User: The target is a phage integrase SAM-like domain-containing protein from Bacteroidota: MAGTFQKNTLIRYRNIRDLYLQHKTEDIPDTVVLRKYIYPIHAISRTTLNTILNTQIDKELLKFSTNGR

The starting antibody Fv, numbered sequentially along each chain, is: VH: QVQLVQSGAEVKKPGASVKVSCKASGYTLYYSLINWMRQAPGQGLEWMGWIHKRINYETYADKFQGRVTFTLDTSISTAYMELSRLRSDDTAVYYCARRERENTPGLHYWGQGTLVTVSS VL: DVVMTQSPLSLPVTLGQPASISCRSSQSLYRPYSGNLLHWYLQKPGQSPQLLIYLVSNRESGVPDRFSGSGSGTDFTLKISRVEAEDVGVYYCMQSFPPPYTFGQGTKLEIK

A model of the two together, with the target as the first chain:
């Protein structure tokens, strides 16, 4: 599907975003959050992290969870 | 060092709206995950949701979805919580809070609380 | 939603005696590389909640060493080795993963 996400991809994106939110403060750069807390689990690039943080994950997930249809 | 100072107590009638402010000092709010909680008289703490400016992300607990809106004005370091269509069971102290430490997603800094009383 | 269950809900204690508060979660709070995302708060009369212990067992700055936390997975405990008058208030456990964040019902500690 061009331009659409699979459900499992969005679930993984949500997990990564939640890790970011859990660890990010103004005293901790995004690169440190990625290196210390995200990369050991998910092995993503900085570009992929930025994509995830800019994705409307919760809105996209609603397409799958409300009716399974 | 970090302080969260909230707006004063409010008395509202059912059906009205209330907007509570939370002014941060010592920080910019751009990178902050600002949480909102409430506590009804004699009751426990209830999480209402959070907002994060950098990633343009807000979420609301299900029971408040559609009635609550969080906003941030980073130019004056102030977060806002607006709750609409107030009912008597919305009477509570409302708190803003945020974390500080790496690996401490717990809420280190709390505002002093804002009592909102909803009565006919 | 993760349900947090505290016991006891009321805890009268004689000054100088130990106190123990249990917190159980409806699912594991463990997250790889982050630990168990369980925190303890004290709300003294008329005050905002204050953080006592984060990530199960780490005391927040300024918290006396008579406070300690332990546990993992779904079972957690806050202990006060010798209760002092300033310890009066309501104690809450809170989980910070996954959202929505949820609190235990609270344990009211008072001096008898």
């Amino acid at each position: 599907m061009a331009g659409t996400f699979q459900k499992n991809t969005l679930i993984r994106y949500r997990n990564i975003r939640d890790l970011y939110l859990q660890h990010k403060t103004e005293d901790i750069p995004d690169t440190v959050v990625l290196r210390k807390y995200i990369y050991p689990i998910h092995a993503i690039s900085r570009t992929t992290l930025n994509t995830i943080l800019n994705t409307q994950i919760d809105k996209e997930l609603l397409k799958f969870s409300t009716n399974g249809r | 060092q970090v302080q969260l100072v909230q707006s004063g107590a409010e008395v509202k009638k059912p059906g009205a709206s209330v907007k509570v402010s939370c002014k941060a000092s010592g920080y910019t709010l751009y990178y902050s995950l600002i949480n909102w909680m409430r506590q009804a008289p004699g009751q426990g703490l209830e999480w209402m949701g959070w907002i994060h400016k950098r990633i343009n992300y807000e979420t609301y607990a299900d029971k408040f979805q559609g009635r609550v809106t969080f906003t941030l004005d980073t130019s004056i370091s102030t977060a806002y919580m607006e709750l609409s269509r107030l009912r008597s069971d919305d009477t509570a102290v409302y708190y803003c809070a945020r974390r500080e430490r790496e690996n401490t997603p717990g809420l280190h800094y709390w505002g002093q609380g804002t009592l909102v009383t909803v009565s006919s | 939603d993760v349900v947090m269950t505290q016991s006891p809900l009321s805890l009268p204690v004689t000054l100088g005696q130990p106190a123990s508060i249990s917190c159980r979660s409806s699912q594991s709070l463990y997250r790889p590389y982050s630990g168990n995302l369980l925190h303890w708060y004290l709300q003294k009369p008329g005050q905002s909640p204050q953080l006592l212990i984060y990530l199960v067992s780490n005391r927040e700055s300024g918290v006396p060493d008579r406070f300690s936390g332990s546990g993992s997975g779904t079972d957690f405990t806050l202990k006060i080795s010798r209760v002092e008058a300033e310890d009066v208030g309501v104690y809450y456990c809170m989980q910070s993963f996954p959202p929505p964040y949820t609190f235990g019902q609270g344990t009211k500690l008072e001096i008898k």

Reply: All structures and binding outcomes here are computed predictions, not assay measurements.

User: What happens with heavy threonine 59 to asparagine plus light proline 99 to tyrosine?

Reply: The pair is predicted to be damaging. Heavy Thr59 has no stable contact, and light Pro99 only grazes target Asp18. The mutant cannot be placed reliably, so the cause is unclear.

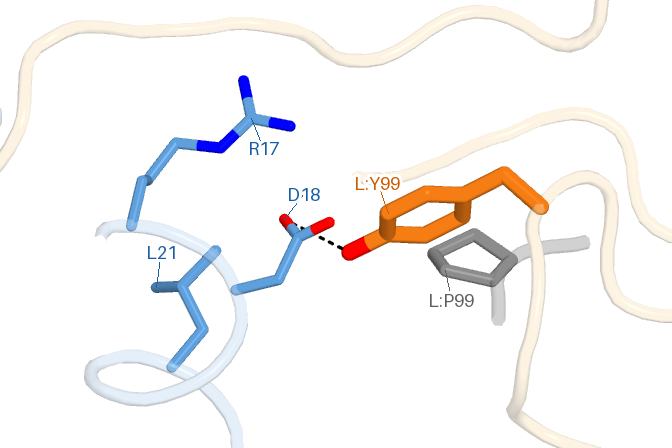
Light proline 99 (old side chain, gray) to tyrosine (new, orange), with target Arg17, Asp18 and Leu21 (blue). Each close-up shows one of several predicted models, with close polar atoms joined by dashes; the text goes by what most predictions agree on, which may be fewer bonds.

User: And heavy leucine 33 to phenylalanine with light serine 34 to threonine?

Reply: This mutant is also predicted to be damaging. Heavy Leu33 rests against target Leu21, while light Ser34 hydrogen-bonds to target Gln22 and His23. Added bulk may crowd either site, though the new contacts are uncertain.

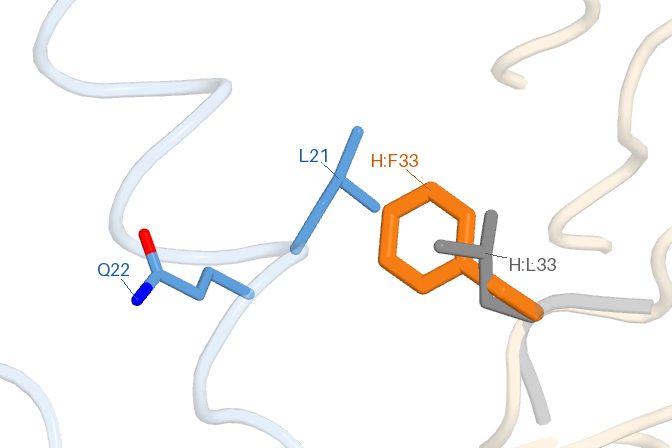
Heavy leucine 33 to phenylalanine, overlaid on the parent pose, with target Leu21 and Gln22.

User: What about heavy arginine 54 to lysine with heavy asparagine 103 to aspartate?

Reply: Together they are predicted to be damaging. Heavy Arg54 forms a salt bridge with target Asp30, and heavy Asn103 hydrogen-bonds to target His23. Without a dependable mutant structure, the contacts single out neither mutation.

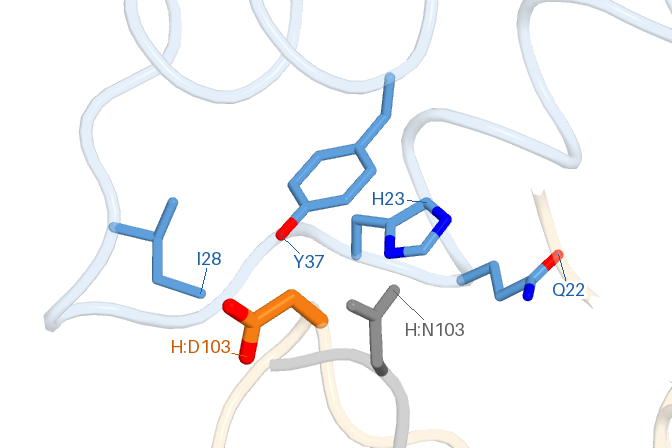
Heavy asparagine 103 to aspartate, overlaid on the parent pose, with target His23 and Tyr37.

User: What of heavy tyrosine 27 and serine 32, both to histidine?

Reply: These are predicted to be damaging. Heavy Tyr27 lies against target Glu26, which heavy Ser32 brushes. The histidines cannot be positioned confidently, leaving the loss unexplained.

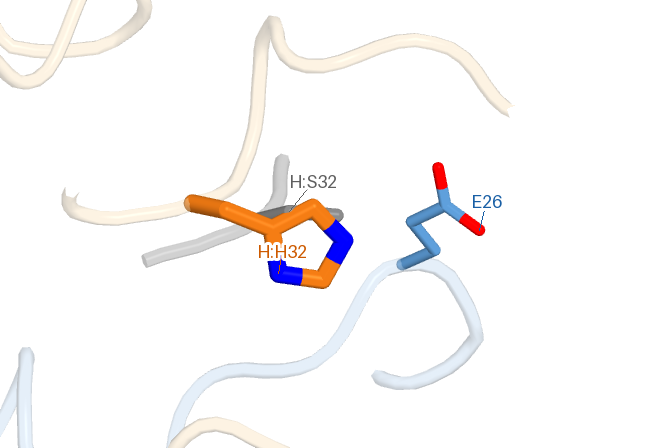
Heavy serine 32 to histidine, with target Glu26.

User: Heavy arginine 99 to leucine with heavy asparagine 103 to threonine?

Reply: The combination is predicted to be damaging. Heavy Arg99 hydrogen-bonds to the backbone of target Gln22 and His23, and heavy Asn103 also bonds to target His23. No reliable structure emerges, but leucine's side chain cannot supply such bonds.

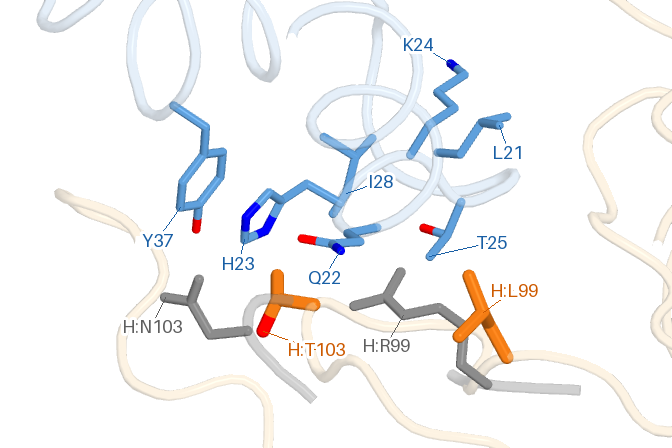
Heavy arginine 99 to leucine and asparagine 103 to threonine, with target Gln22, His23 and Tyr37.

User: How does heavy arginine 54 to lysine fare alone?

Reply: It is predicted to be damaging, with no clear binding arrangement. Lysine keeps the charge but may lack the reach or geometry for arginine's salt bridge with target Asp30.

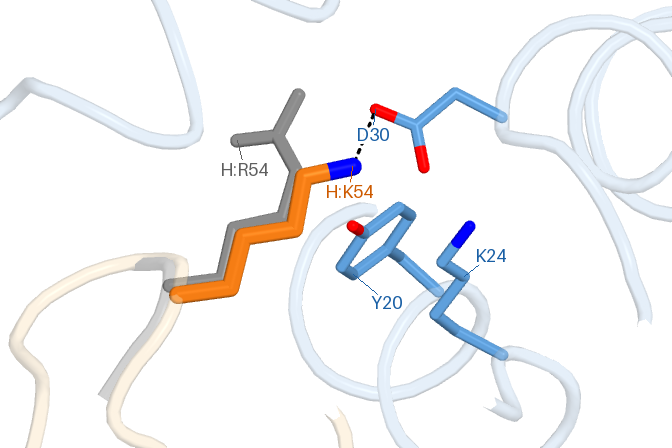
Heavy arginine 54 to lysine, with target Tyr20, Lys24 and Asp30.

User: And heavy asparagine 103 to aspartate alone?

Reply: This is predicted to be advantageous and enters the parent sequence. Heavy Asp103 keeps the hydrogen bond to target His23, adds one to target Tyr37 and forms a salt bridge with target Lys36. Negative charge seems to suit these donors.

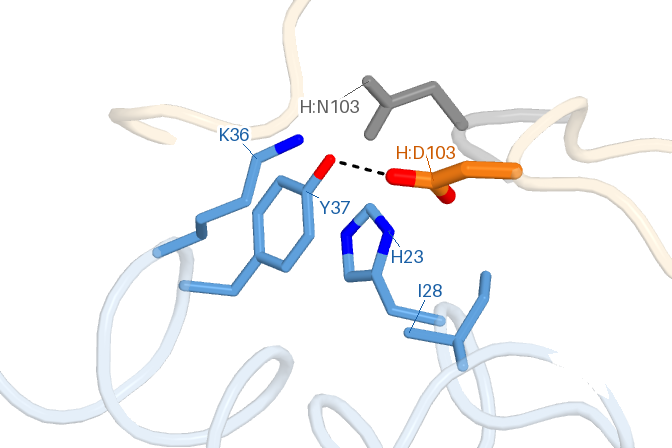
Heavy asparagine 103 to aspartate, with the earlier binder overlaid on the mutant pose, beside target His23, Lys36 and Tyr37.

User: Heavy tyrosine 27 to arginine with heavy arginine 99 to tyrosine?

Reply: This pair is predicted to be severely damaging. Heavy Tyr27 now only skims target Glu26, while heavy Arg99 bonds to target Gln22's backbone. A ring may fit poorly at heavy 99, though the new contacts are unresolved.

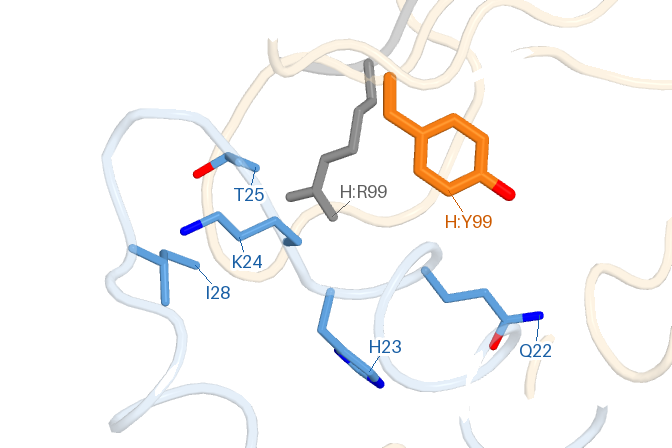
Heavy arginine 99 to tyrosine, with target Gln22, His23 and Thr25.

User: Heavy tyrosine 57 to lysine?

Reply: It is predicted to be severely damaging. Heavy Tyr57 hydrogen-bonds to target Arg17 and Asp58 and covers target Leu21. The mutant's placement is uncertain, but lysine lacks the ring and may repel that arginine.

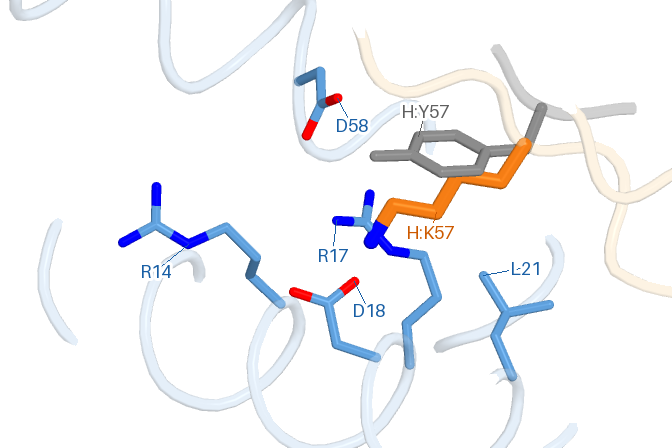
Heavy tyrosine 57 to lysine, overlaid on the parent pose, with target Arg17, Leu21 and Asp58.

User: Heavy isoleucine 55 to tyrosine?

Reply: The mutation is predicted to be highly damaging. Heavy Ile55 nestles among target Arg17, Leu21 and Leu53. Tyrosine yields no trustworthy structure and may be too large in this setting.

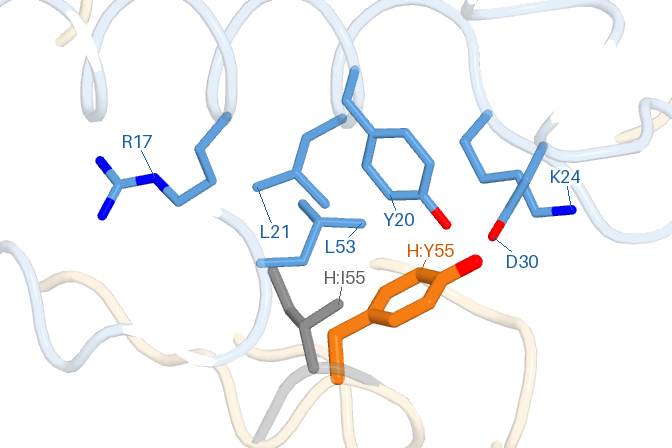
Heavy isoleucine 55 to tyrosine, overlaid on the parent pose, with target Arg17, Leu21 and Leu53.

User: Heavy histidine 52 to phenylalanine with heavy isoleucine 55 to tyrosine?

Reply: Together they are predicted to be advantageous, and both join the parent sequence. Heavy Phe52 adds target Tyr20 to the existing contact with target Leu21. Heavy Tyr55 meets target Tyr20, Leu53 and Asn54 and hydrogen-bonds to target Asp30, which loses its salt bridge with heavy Arg54. Phenylalanine apparently lets the tyrosine fit.

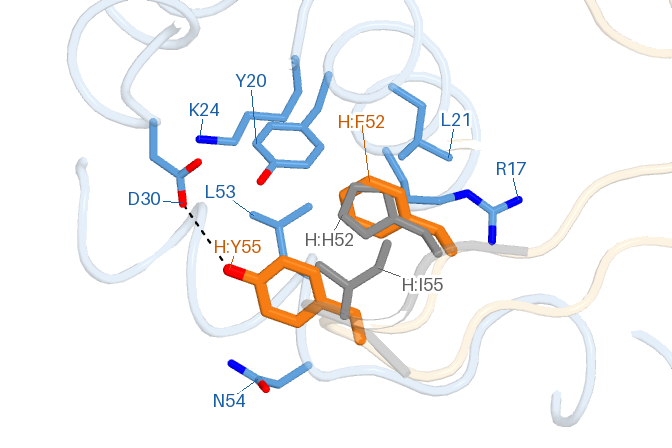
Heavy histidine 52 to phenylalanine and isoleucine 55 to tyrosine, with target Tyr20, Leu21 and Asp30.

User: Heavy arginine 99 to lysine with heavy glutamate 100 to serine?

Reply: Predicted to be advantageous, this mutant becomes the parent sequence. Heavy Lys99 still touches target Thr25 but loses the bond to target Gln22, and heavy position 100 stays peripheral. These contacts do not explain the gain.

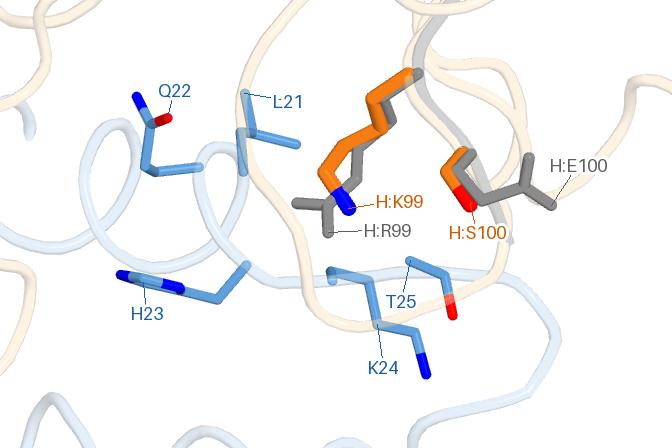
Heavy arginine 99 to lysine and glutamate 100 to serine, with target Gln22 and Thr25.

User: Heavy aspartate 103 to asparagine with light phenylalanine 97 to histidine?

Reply: That is predicted to be severely damaging. Heavy Asn103 loses the salt bridge to target Lys36, and light His97 loses contact with target Asp18 and Leu19. Both losses may contribute.

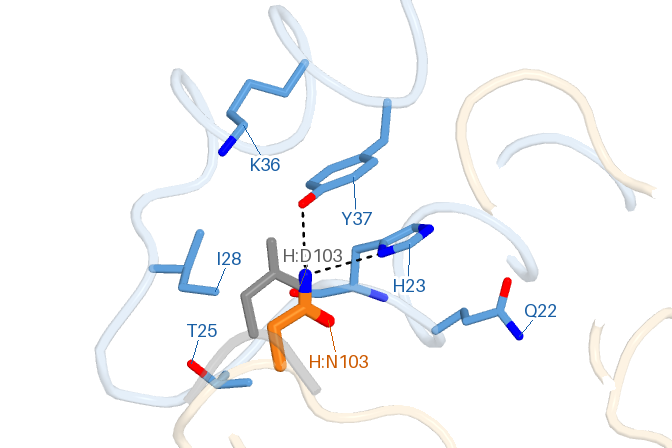
Heavy aspartate 103 to asparagine, with target His23, Lys36 and Tyr37.

User: Light proline 32 to methionine?

Reply: It is predicted to be tolerated but neutral, so the parent sequence stays. Contact with target Ile41 loosens at little apparent cost.

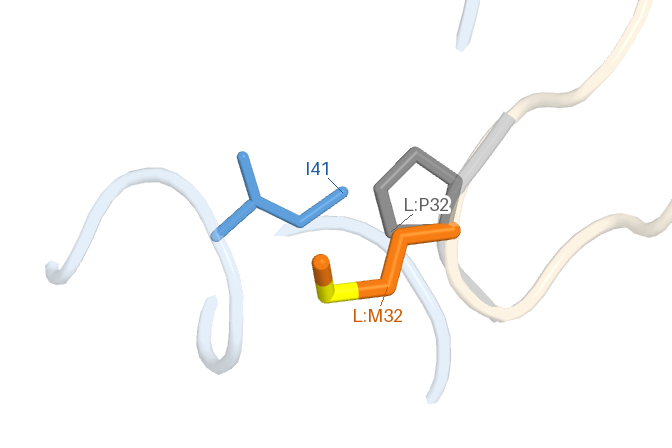
Light proline 32 to methionine, with target Ile41.

User: Light serine 96 to threonine with light proline 99 to histidine?

Reply: The pair is predicted to be tolerated, with little change, and is not kept. Light Thr96 preserves the hydrogen bonds to target Gln22, while light His99 trades packing against target Asp18 for a hydrogen bond.

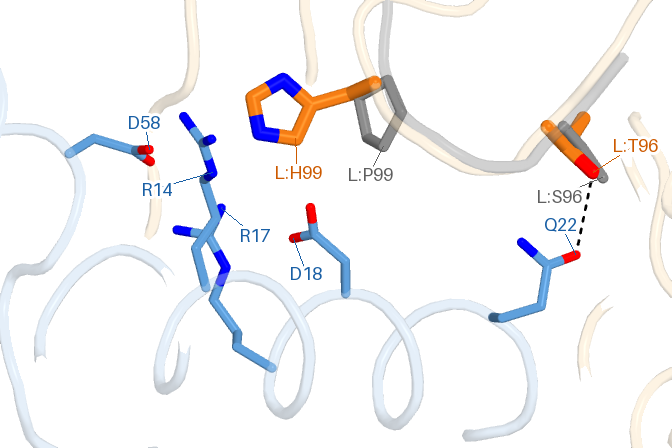
Light serine 96 to threonine and proline 99 to histidine, with target Asp18 and Gln22.

User: Heavy phenylalanine 52 to histidine with heavy proline 105 to leucine?

Reply: This mutant is predicted to be highly damaging. Heavy Leu105 gains packing against target Gln22 and His23, but heavy His52 loses target Tyr20, and heavy Asp103 loses its salt bridge. Neither mutation can be blamed alone.

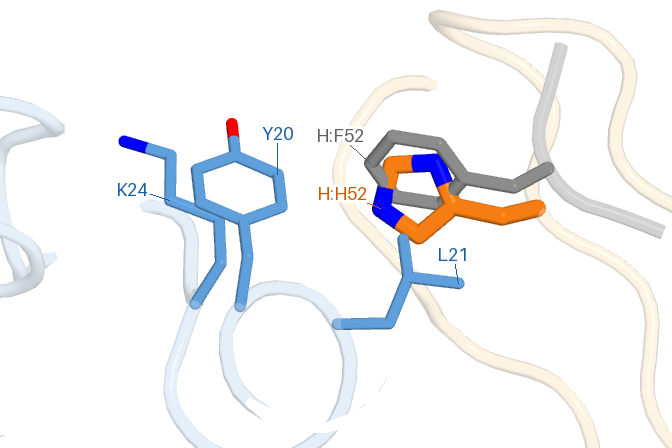
Heavy phenylalanine 52 to histidine, with target Tyr20, Leu21 and Lys24.

User: Which design is best, and what does this target want?

Reply: The best, predicted to be far better than the start, carries heavy Phe52, Tyr55, Lys99, Ser100 and Asp103: VH: QVQLVQSGAEVKKPGASVKVSCKASGYTLYYSLINWMRQAPGQGLEWMGWIFKRYNYETYADKFQGRVTFTLDTSISTAYMELSRLRSDDTAVYYCARKSREDTPGLHYWGQGTLVTVSS VL: DVVMTQSPLSLPVTLGQPASISCRSSQSLYRPYSGNLLHWYLQKPGQSPQLLIYLVSNRESGVPDRFSGSGSGTDFTLKISRVEAEDVGVYYCMQSFPPPYTFGQGTKLEIK

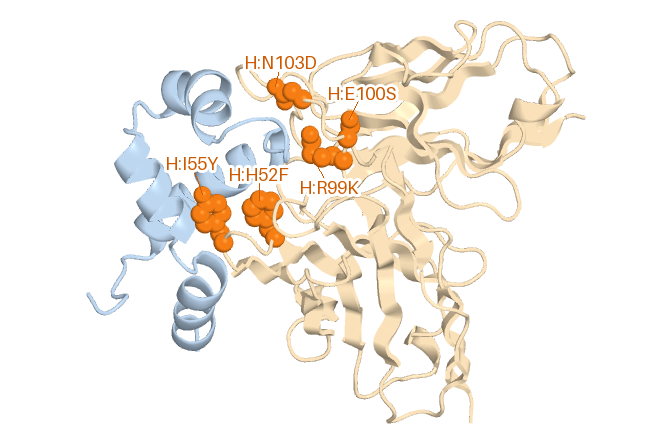
The final complex, with the target pale blue, the binder pale orange and changed side chains as orange spheres.

The predictions favor aspartate at heavy 103 facing target Lys36, paired aromatics at heavy 52 and 55 around target Tyr20, and tyrosine at heavy 57 beside target Arg17. They also favor heavy Lys99 with Ser100 and, less certainly, keeping light Phe97. Light 32, 96 and 99 allow some variation. The predictions disfavor lysine at heavy 57, lysine at heavy 54 in the starting design, and heavy Tyr55 without heavy Phe52.